# Mutating a nanobody against a DUF3168 protein

The target is a DUF3168 domain-containing protein from Pseudonocardiaceae.

Target sequence: MRTVSEAAQQIETALKTVDKLRLYQLDDDDIDPPGLVLGPPQLTWDGYGPAPTTATFLVFLVVAVDERALERLWQFVGPVAAALDTVQDAVVQSADPGAYPAGSQNLPCYSLSVEVSL

Starting nanobody, numbered sequentially: EVQLVESGGGLVQPGGSLRLSCAASGYTGTFDFMGWYRQAPGKGREFVAAIILPDILFYADSVKGRFTISRDNSKNTVYLQMNSLRAEDTAVYYCAARDYSRDEESYWGQGTQVTVSS

Backbone model:
């Protein structure tokens, strides 16, 4: 059993191991892509107890806007998913393409959904 | 053999509008990137706008709100609607396209001159 805070820390630790990708805070406006951003989790209760049983995190993999953007996203998504897979009882559910608002600009991204049993 | 041909450049007053077109011929697939770059004399080529699969739009800060990119997939054609033009928009505008899944190199047009002058 682990707390939401402990799960978040484990996710952060795993993400910091990914080569060439810096982990940014959600409120950072000065992202130098490529990079990672960890969002707060959605919490779910699957039973009658007071503590949440599942935390679903969003991890944003962001790259620069240019003609090689999708190539870079595809290059990094595997290593990021592999790092997340090292977290106990964590499952990468999906990676969805999108745009990440970084200050006054949008950056191409994958949003990875990571489900963690608590 | 893939060819990109730009059209629609010209001389225009500050505050005016132009619509650039870029038609791809000799290609039957779908590009994962279609976009516009520009290069002013003595400067490096800079990003202007792009459509990246699955049709997410990206703009440089300097053109956001003034330029609109769009595409017609049935004709492998990308457009750049340029409104509220300024002297600093003066450049040669290049179309670029990429299909990472099929080709390792990007395709570029020859460029079309846009001159914004009183």
């Amino acid at each position: 059993m682990r707390t939401v805070s402990e799960a978040a820390q484990q996710i952060e630790t795993a993400l910091k191991t990914v080569d060439k990708l810096r982990l940014y805070q959600l409120d950072d406006d000065d992202i130098d892509p490529p990079g990672l951003v960890l969002g707060p989790p959605q919490l779910t209760w699957d039973g009658y107890g007071p503590a949440p049983t599942t935390a679903t995190f969003l991890v944003f993999l962001v790259v620069a806007v240019d003609e090689r953007a999708l190539e870079r996203l595809w290059q990094f998504v595997g290593p990021v998913a592999a790092a997340l897979d090292t977290v106990q009882d964590a499952v990468v559910q999906s990676a969805d393409p999108g745009a990440y608002p970084a200050g006054s600009q949008n950056l191409p991204c994958y949003s990875l959904s990571v489900e963690v049993s608590l | 053999e893939v060819q990109l041909v730009e059209s629609g450049g010209g001389l225009v007053q500050p505050g005016g509008s132009l619509r650039l077109s870029c038609a791809a011929s000799g290609y039957t697939g779908t590009f994962d990137f279609m976009g516009w770059y520009r290069q002013a004399p003595g400067k490096g080529r800079e990003f202007v706008a792009a459509i990246i699969l699955p049709d997410i739009l990206f703009y440089a800060d300097s053109v956001k709100g003034r330029f609109t990119i769009s595409r017609d997939n049935s004709k492998n054609t990308v457009y750049l609607q340029m409104n509220s033009l300024r002297a600093e928009d003066t450049a040669v505008y290049y179309c670029a396209a990429r299909d990472y899944s099929r080709d390792e190199e990007s395709y570029w047009g020859q460029g079309t001159q846009v001159t914004v002058s009183s």

All structures and binding outcomes here are predictions, with no experimental measurements behind them.

1. Problem: With the starting design as parent, what does p.Asp32Trp + p.Pro54Tyr do? Solution: It is computed to be highly unfavorable. In the parent, Asp32 in CDR1 rests on target Leu70, and Pro54 in CDR2 on target Pro97. The mutant has no reliable pose. Large rings may crowd these sites, but the two effects cannot be separated.

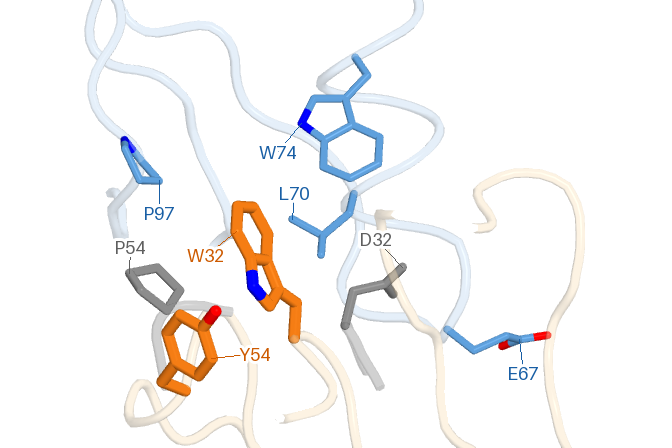
Mutations p.Asp32Trp + p.Pro54Tyr (old side chains gray, new orange) with target Glu67, Leu70, Trp74 and Pro97 (blue). Here and below, any dashes link polar atoms that lie close in one sampled model; the text goes by what most predictions agree on, which may be fewer bonds.

2. Problem: How does p.Phe58Ile in CDR2 fare? Solution: It underperforms badly in silico. The parent's Phe58 lies against target Val65, Ala99, Asn106, Leu107 and Pro108, whereas the mutant cannot be placed confidently. A smaller, branched side chain probably cannot cover this largely nonpolar patch as a flat ring does.

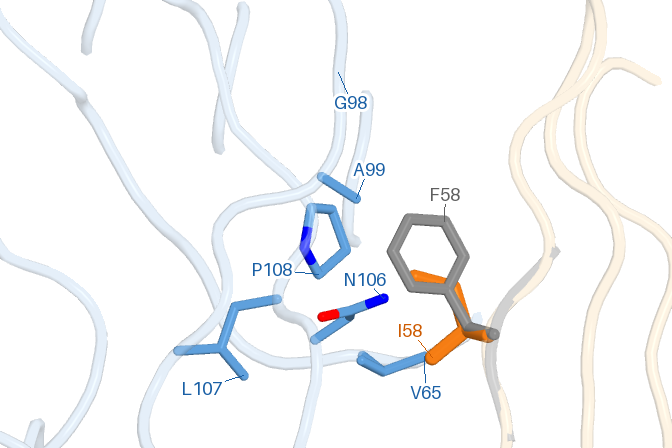
Mutation p.Phe58Ile, laid onto the parent's pose, with target Val65, Ala99 and Pro108.

3. Problem: What follows from p.Tyr100Phe in CDR3? Solution: The mutant is expected to be a stronger binder and becomes the parent. Both rings lie against helical Glu71 and Trp74 of the target, so the contacts do not explain why removing the hydroxyl helps.

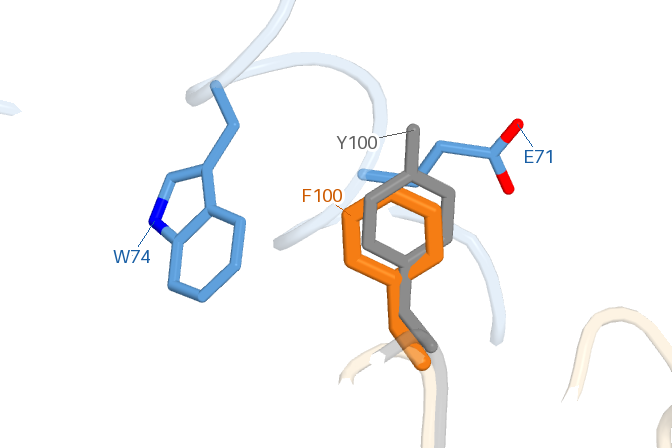
Mutation p.Tyr100Phe beside target Glu71 and Trp74.

4. Problem: What does p.Arg98Glu in CDR3 do? Solution: It is computed to be very unfavorable. Binder Arg98 forms a salt bridge with target Glu71 while touching the similarly charged target Arg68. Glutamate leaves no dependable pose. It might complement Arg68, but losing the bridge and repelling Glu71 plausibly matter more.

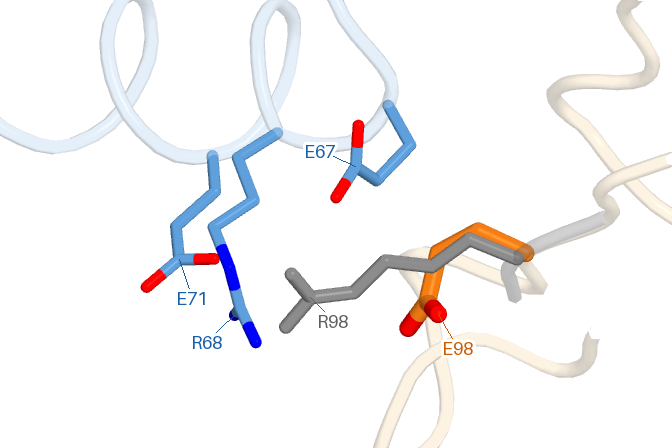
Mutation p.Arg98Glu, laid onto the parent's pose, with target Glu67, Arg68 and Glu71.

5. Problem: How does p.Phe58His compare with the parent? Solution: It is expected to be a much weaker binder. No trustworthy arrangement replaces the phenyl ring's contacts around target Val65 and Pro108. Histidine is also aromatic, but is probably too small and polar for this patch.

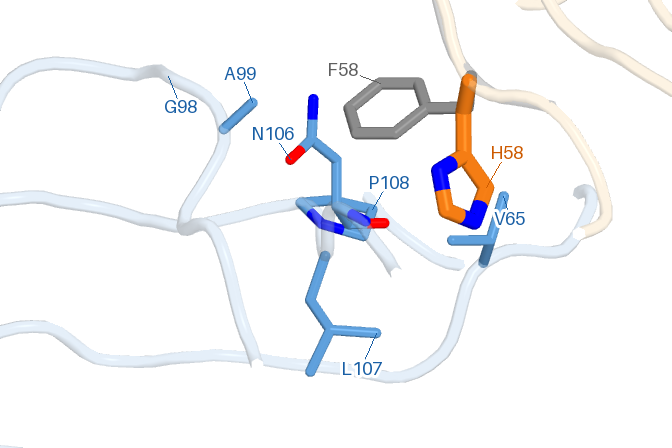
Mutation p.Phe58His, laid onto the parent's pose, with target Val65, Leu107 and Pro108.

6. Problem: What is the effect of p.Leu53Phe in CDR2? Solution: It outperforms the parent in silico and is carried forward. Binder Leu53 makes no consistent contact, whereas Phe53 reaches target Leu70 on a helix and Pro97 on a strand. The larger ring likely buries nonpolar surface between them.

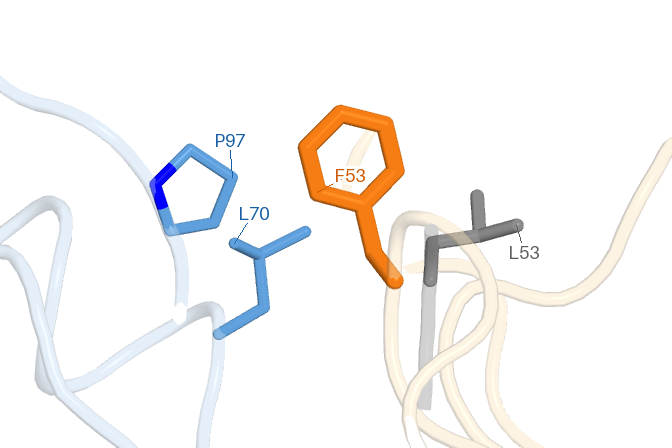
Mutation p.Leu53Phe with target Leu70 and Pro97.

7. Problem: How does p.Phe53Val + p.Arg98Gln fare? Solution: The pair is computed to be highly unfavorable, and its placement is uncertain. Valine may be too short to reach target Leu70 and Pro97, while neutral glutamine cannot form the salt bridge to target Glu71. This mutant alone cannot apportion the loss.

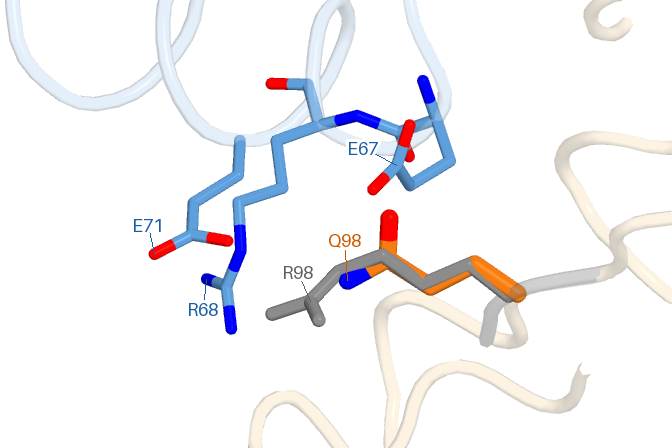
Mutation p.Arg98Gln near target Glu67, Arg68 and Glu71.

8. Problem: What happens with p.Asp32Ser? Solution: It underperforms in silico. Binder Asp32 sits against target Leu70, which serine only grazes. The shorter side chain seems to give up useful packing, although the lost charge could also matter.

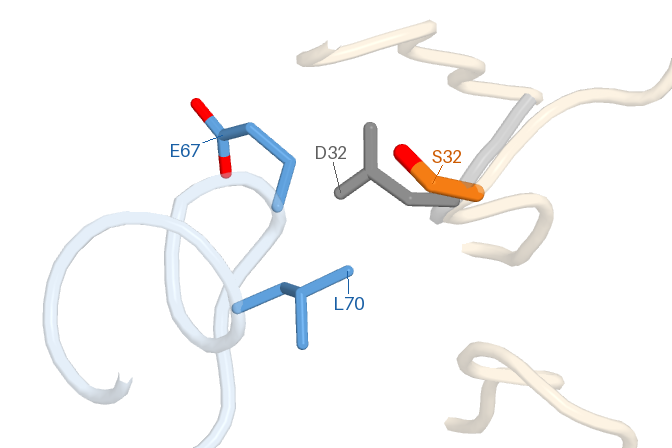
Mutation p.Asp32Ser beside target Glu67 and Leu70.

9. Problem: What does p.Arg98Asn + p.Phe100Lys do? Solution: The mutant is expected to be a far weaker binder, with no reliable pose. Asparagine removes the charge paired with target Glu71, and lysine replaces the ring against target Glu71 and Trp74. A positive charge at binder position 100 apparently cannot compensate for these combined losses.

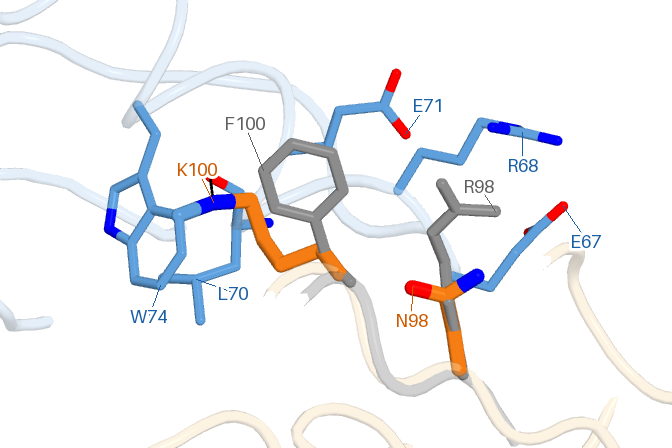
Mutations p.Arg98Asn + p.Phe100Lys with target Arg68, Glu71 and Trp74.

10. Problem: How does p.Arg98Gln fare alone? Solution: It underperforms severely in silico and cannot be positioned with confidence. Glutamine is long and polar but uncharged, which points to the salt bridge with target Glu71 as important. This mutation could by itself account for mutant 7, leaving the effect of binder Val53 unknown.

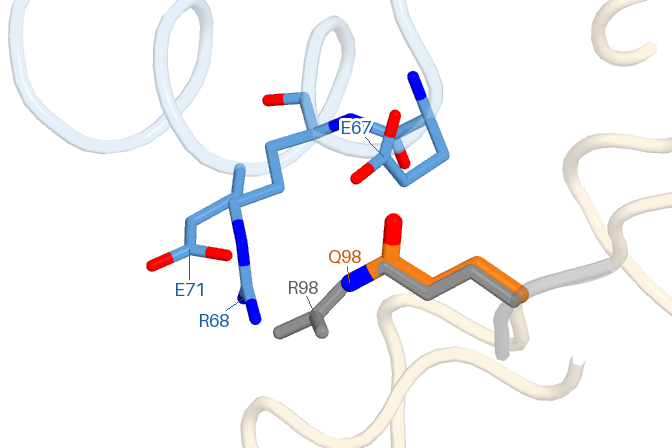
Mutation p.Arg98Gln, laid onto the parent's pose, with target Glu67, Arg68 and Glu71.

11. Problem: What follows from p.Phe58Trp? Solution: It is computed to be very unfavorable. Phenylalanine's fit against target Val65, Ala99 and Asn106 to Pro108 gives way to an uncertain pose. Since smaller replacements also fare poorly, the patch appears to select for shape.

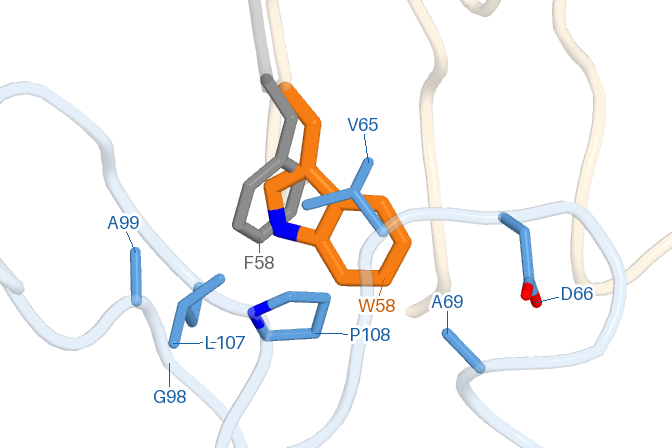
Mutation p.Phe58Trp among target Val65, Ala99, Leu107 and Pro108.

12. Problem: How does p.Arg98Lys compare with the parent? Solution: It is expected to be a much weaker binder. Lysine stays near the positive charge of target Arg68, but loses both the packing against it and the bridge to target Glu71. Binder Phe53 also loses its contact with target Leu70. Charge alone seems insufficient without arginine's reach and broad guanidinium group.

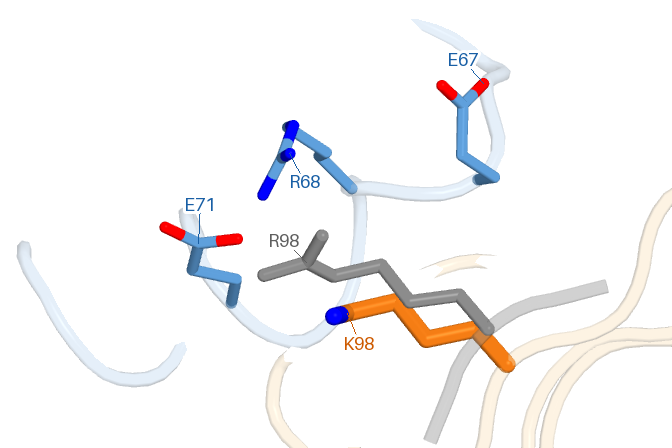
Mutation p.Arg98Lys with target Glu67, Arg68 and Glu71.

13. Problem: What is the effect of p.Ile52Glu in CDR2? Solution: It underperforms greatly in silico. Binder Ile52 only brushes target Val65, Asp66, Ala69 and Pro108, yet glutamate yields no convincing pose. A carboxylate is probably costly in these mostly nonpolar surroundings, especially near Asp66.

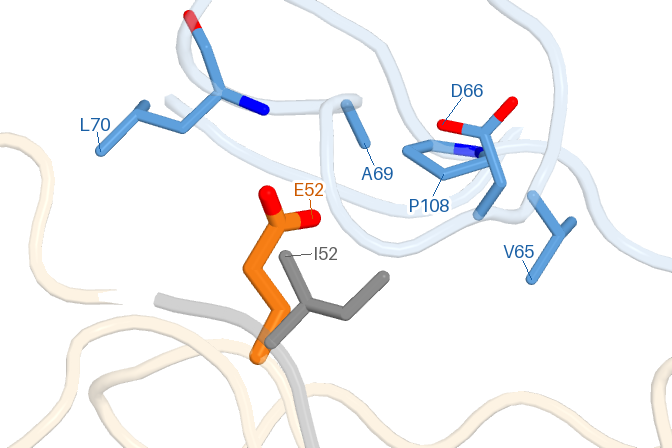
Mutation p.Ile52Glu, laid onto the parent's pose, with target Val65, Asp66, Ala69 and Pro108.

14. Problem: What happens with p.Phe58Leu? Solution: It is computed to be highly unfavorable, and the complex is poorly defined. Leucine remains hydrophobic but presumably lacks the broad face that spans target Val65, Ala99 and Asn106 to Pro108.

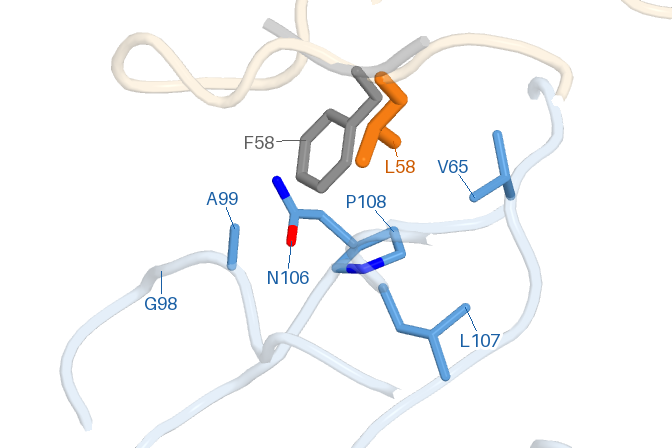
Mutation p.Phe58Leu with target Val65, Ala99, Asn106, Leu107 and Pro108.

15. Problem: How does p.Asp32Pro + p.Phe53Leu fare? Solution: The mutant is expected to be a far weaker binder and has no dependable placement. Both parent residues touch target Leu70, and Phe53 also meets target Pro97. Restoring leucine undoes an earlier gain, but mutant 3 holds a pose with that leucine, so proline probably adds harm, perhaps by distorting CDR1.

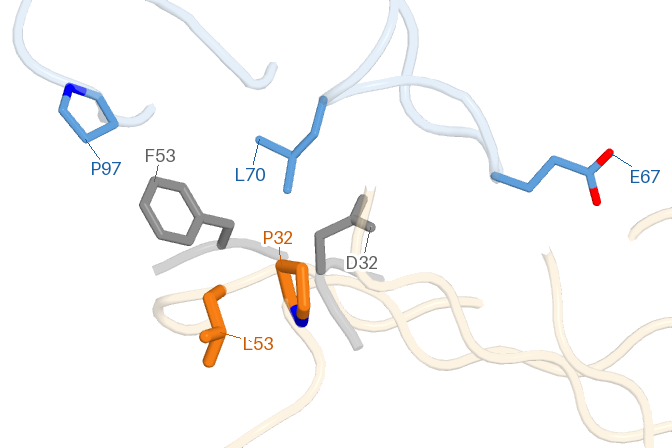
Mutations p.Asp32Pro + p.Phe53Leu near target Glu67, Leu70 and Pro97.

16. Problem: What does p.Pro54Gly + p.Phe100Ser do? Solution: It is computed to be favorable and becomes the parent. Binder Gly54 gives up proline's contact with target Pro97, while Ser100 keeps target Trp74 and exchanges Glu71 for Leu70. Binder Phe53 additionally reaches target Leu73, Gly98 and Pro108. A flexible glycine may let the neighboring ring settle deeper, but neither mutation is tested alone, so neither can take the credit.

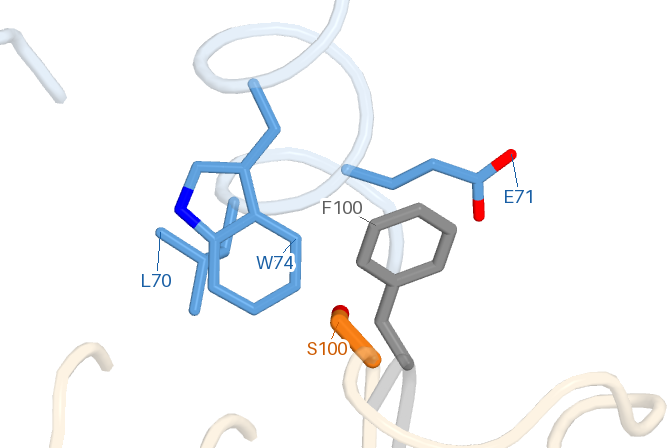
Mutation p.Phe100Ser beside target Leu70, Glu71 and Trp74.

17. Problem: What follows from p.Phe33Leu in CDR1? Solution: It underperforms badly in silico. Binder Phe33 covers target Asp66 and Glu67, whereas leucine retains only Glu67. That glutamate loses its side-chain hydrogen bond with binder Tyr37 and its contact with binder Arg98, and binder Phe53 leaves target Pro108. New contacts, from binder Ile52 to target Leu70 and binder Trp108 to target Glu67, do not compensate. The ring seems to organize its neighbors.

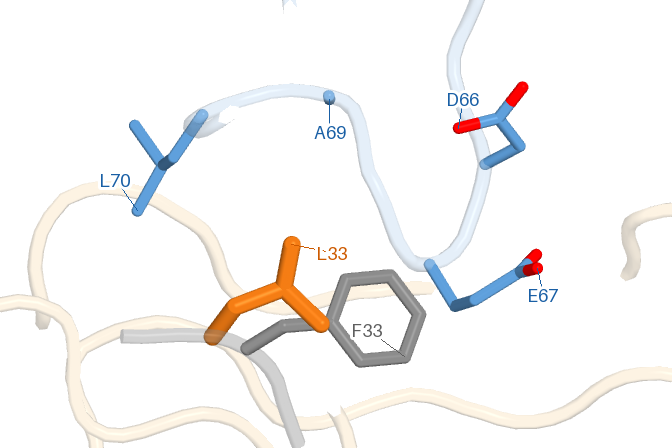
Mutation p.Phe33Leu with target Asp66, Glu67, Ala69 and Leu70.

18. Problem: How does p.Asp32Asn + p.Phe58Leu compare with the parent? Solution: It is expected to be a much weaker binder. Binder Asn32 still touches target Leu70, but Leu58 keeps only target Val65, Asn106 and Pro108, losing Ala99 and Leu107. Binder Phe53 trades target Gly98 and Pro108 for Tyr110, while binder Ile52 gains target Leu70 and Pro108. Mutant 14 makes leucine the likelier cause, though asparagine may contribute.

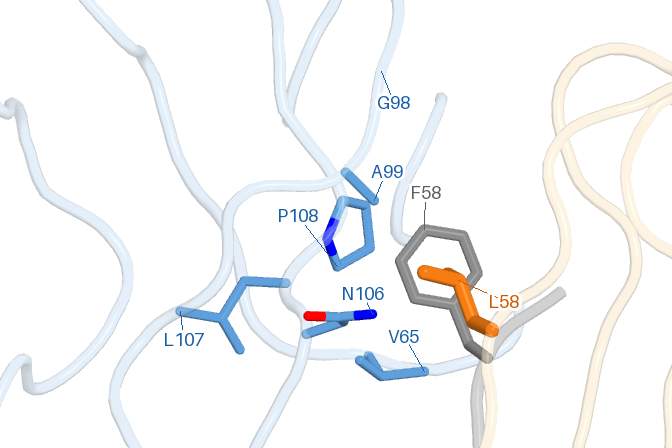
Mutation p.Phe58Leu among target Val65, Ala99, Asn106, Leu107 and Pro108.

The best design overall is mutant 16, which differs from the start by p.Leu53Phe + p.Pro54Gly + p.Tyr100Ser. It is expected to be a much stronger binder than the starting nanobody, and its interface is confidently predicted.

Final sequence: EVQLVESGGGLVQPGGSLRLSCAASGYTGTFDFMGWYRQAPGKGREFVAAIIFGDILFYADSVKGRFTISRDNSKNTVYLQMNSLRAEDTAVYYCAARDSSRDEESYWGQGTQVTVSS

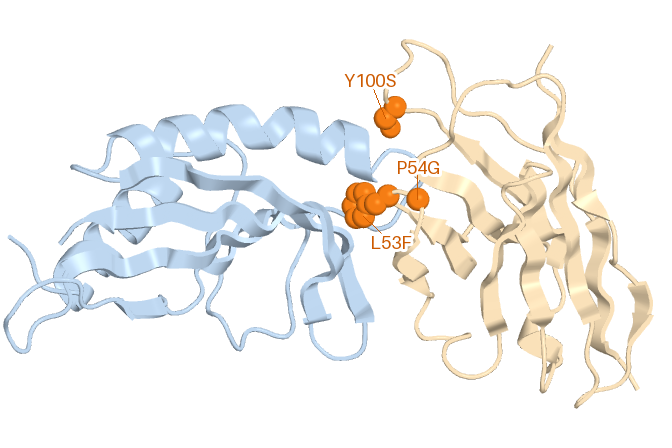
The final complex, with the target pale blue, the binder pale orange and side chains that differ from the start as orange spheres.

Against this target, the predictions favor phenylalanine at three binder positions: 58 on the patch around target Val65 and Pro108, 53 between target Leu70 and Pro97, and 33 over target Asp66 and Glu67. They also favor binder Arg98 paired with target Glu71, and Asp32 against target Leu70. Small residues suit binder positions 54 and 100, at least together. Supporting contacts, untested by mutation, include hydrogen bonds from binder Tyr37 to target Glu67 and from binder Asp61 and Lys64 to target Ser104, plus a salt bridge from binder Glu105 to target Arg68.

In the binder, the predictions argue against resizing Phe58, shrinking Phe33, replacing Arg98 even with lysine, placing a negative charge at position 52, or using serine, and probably proline, at position 32.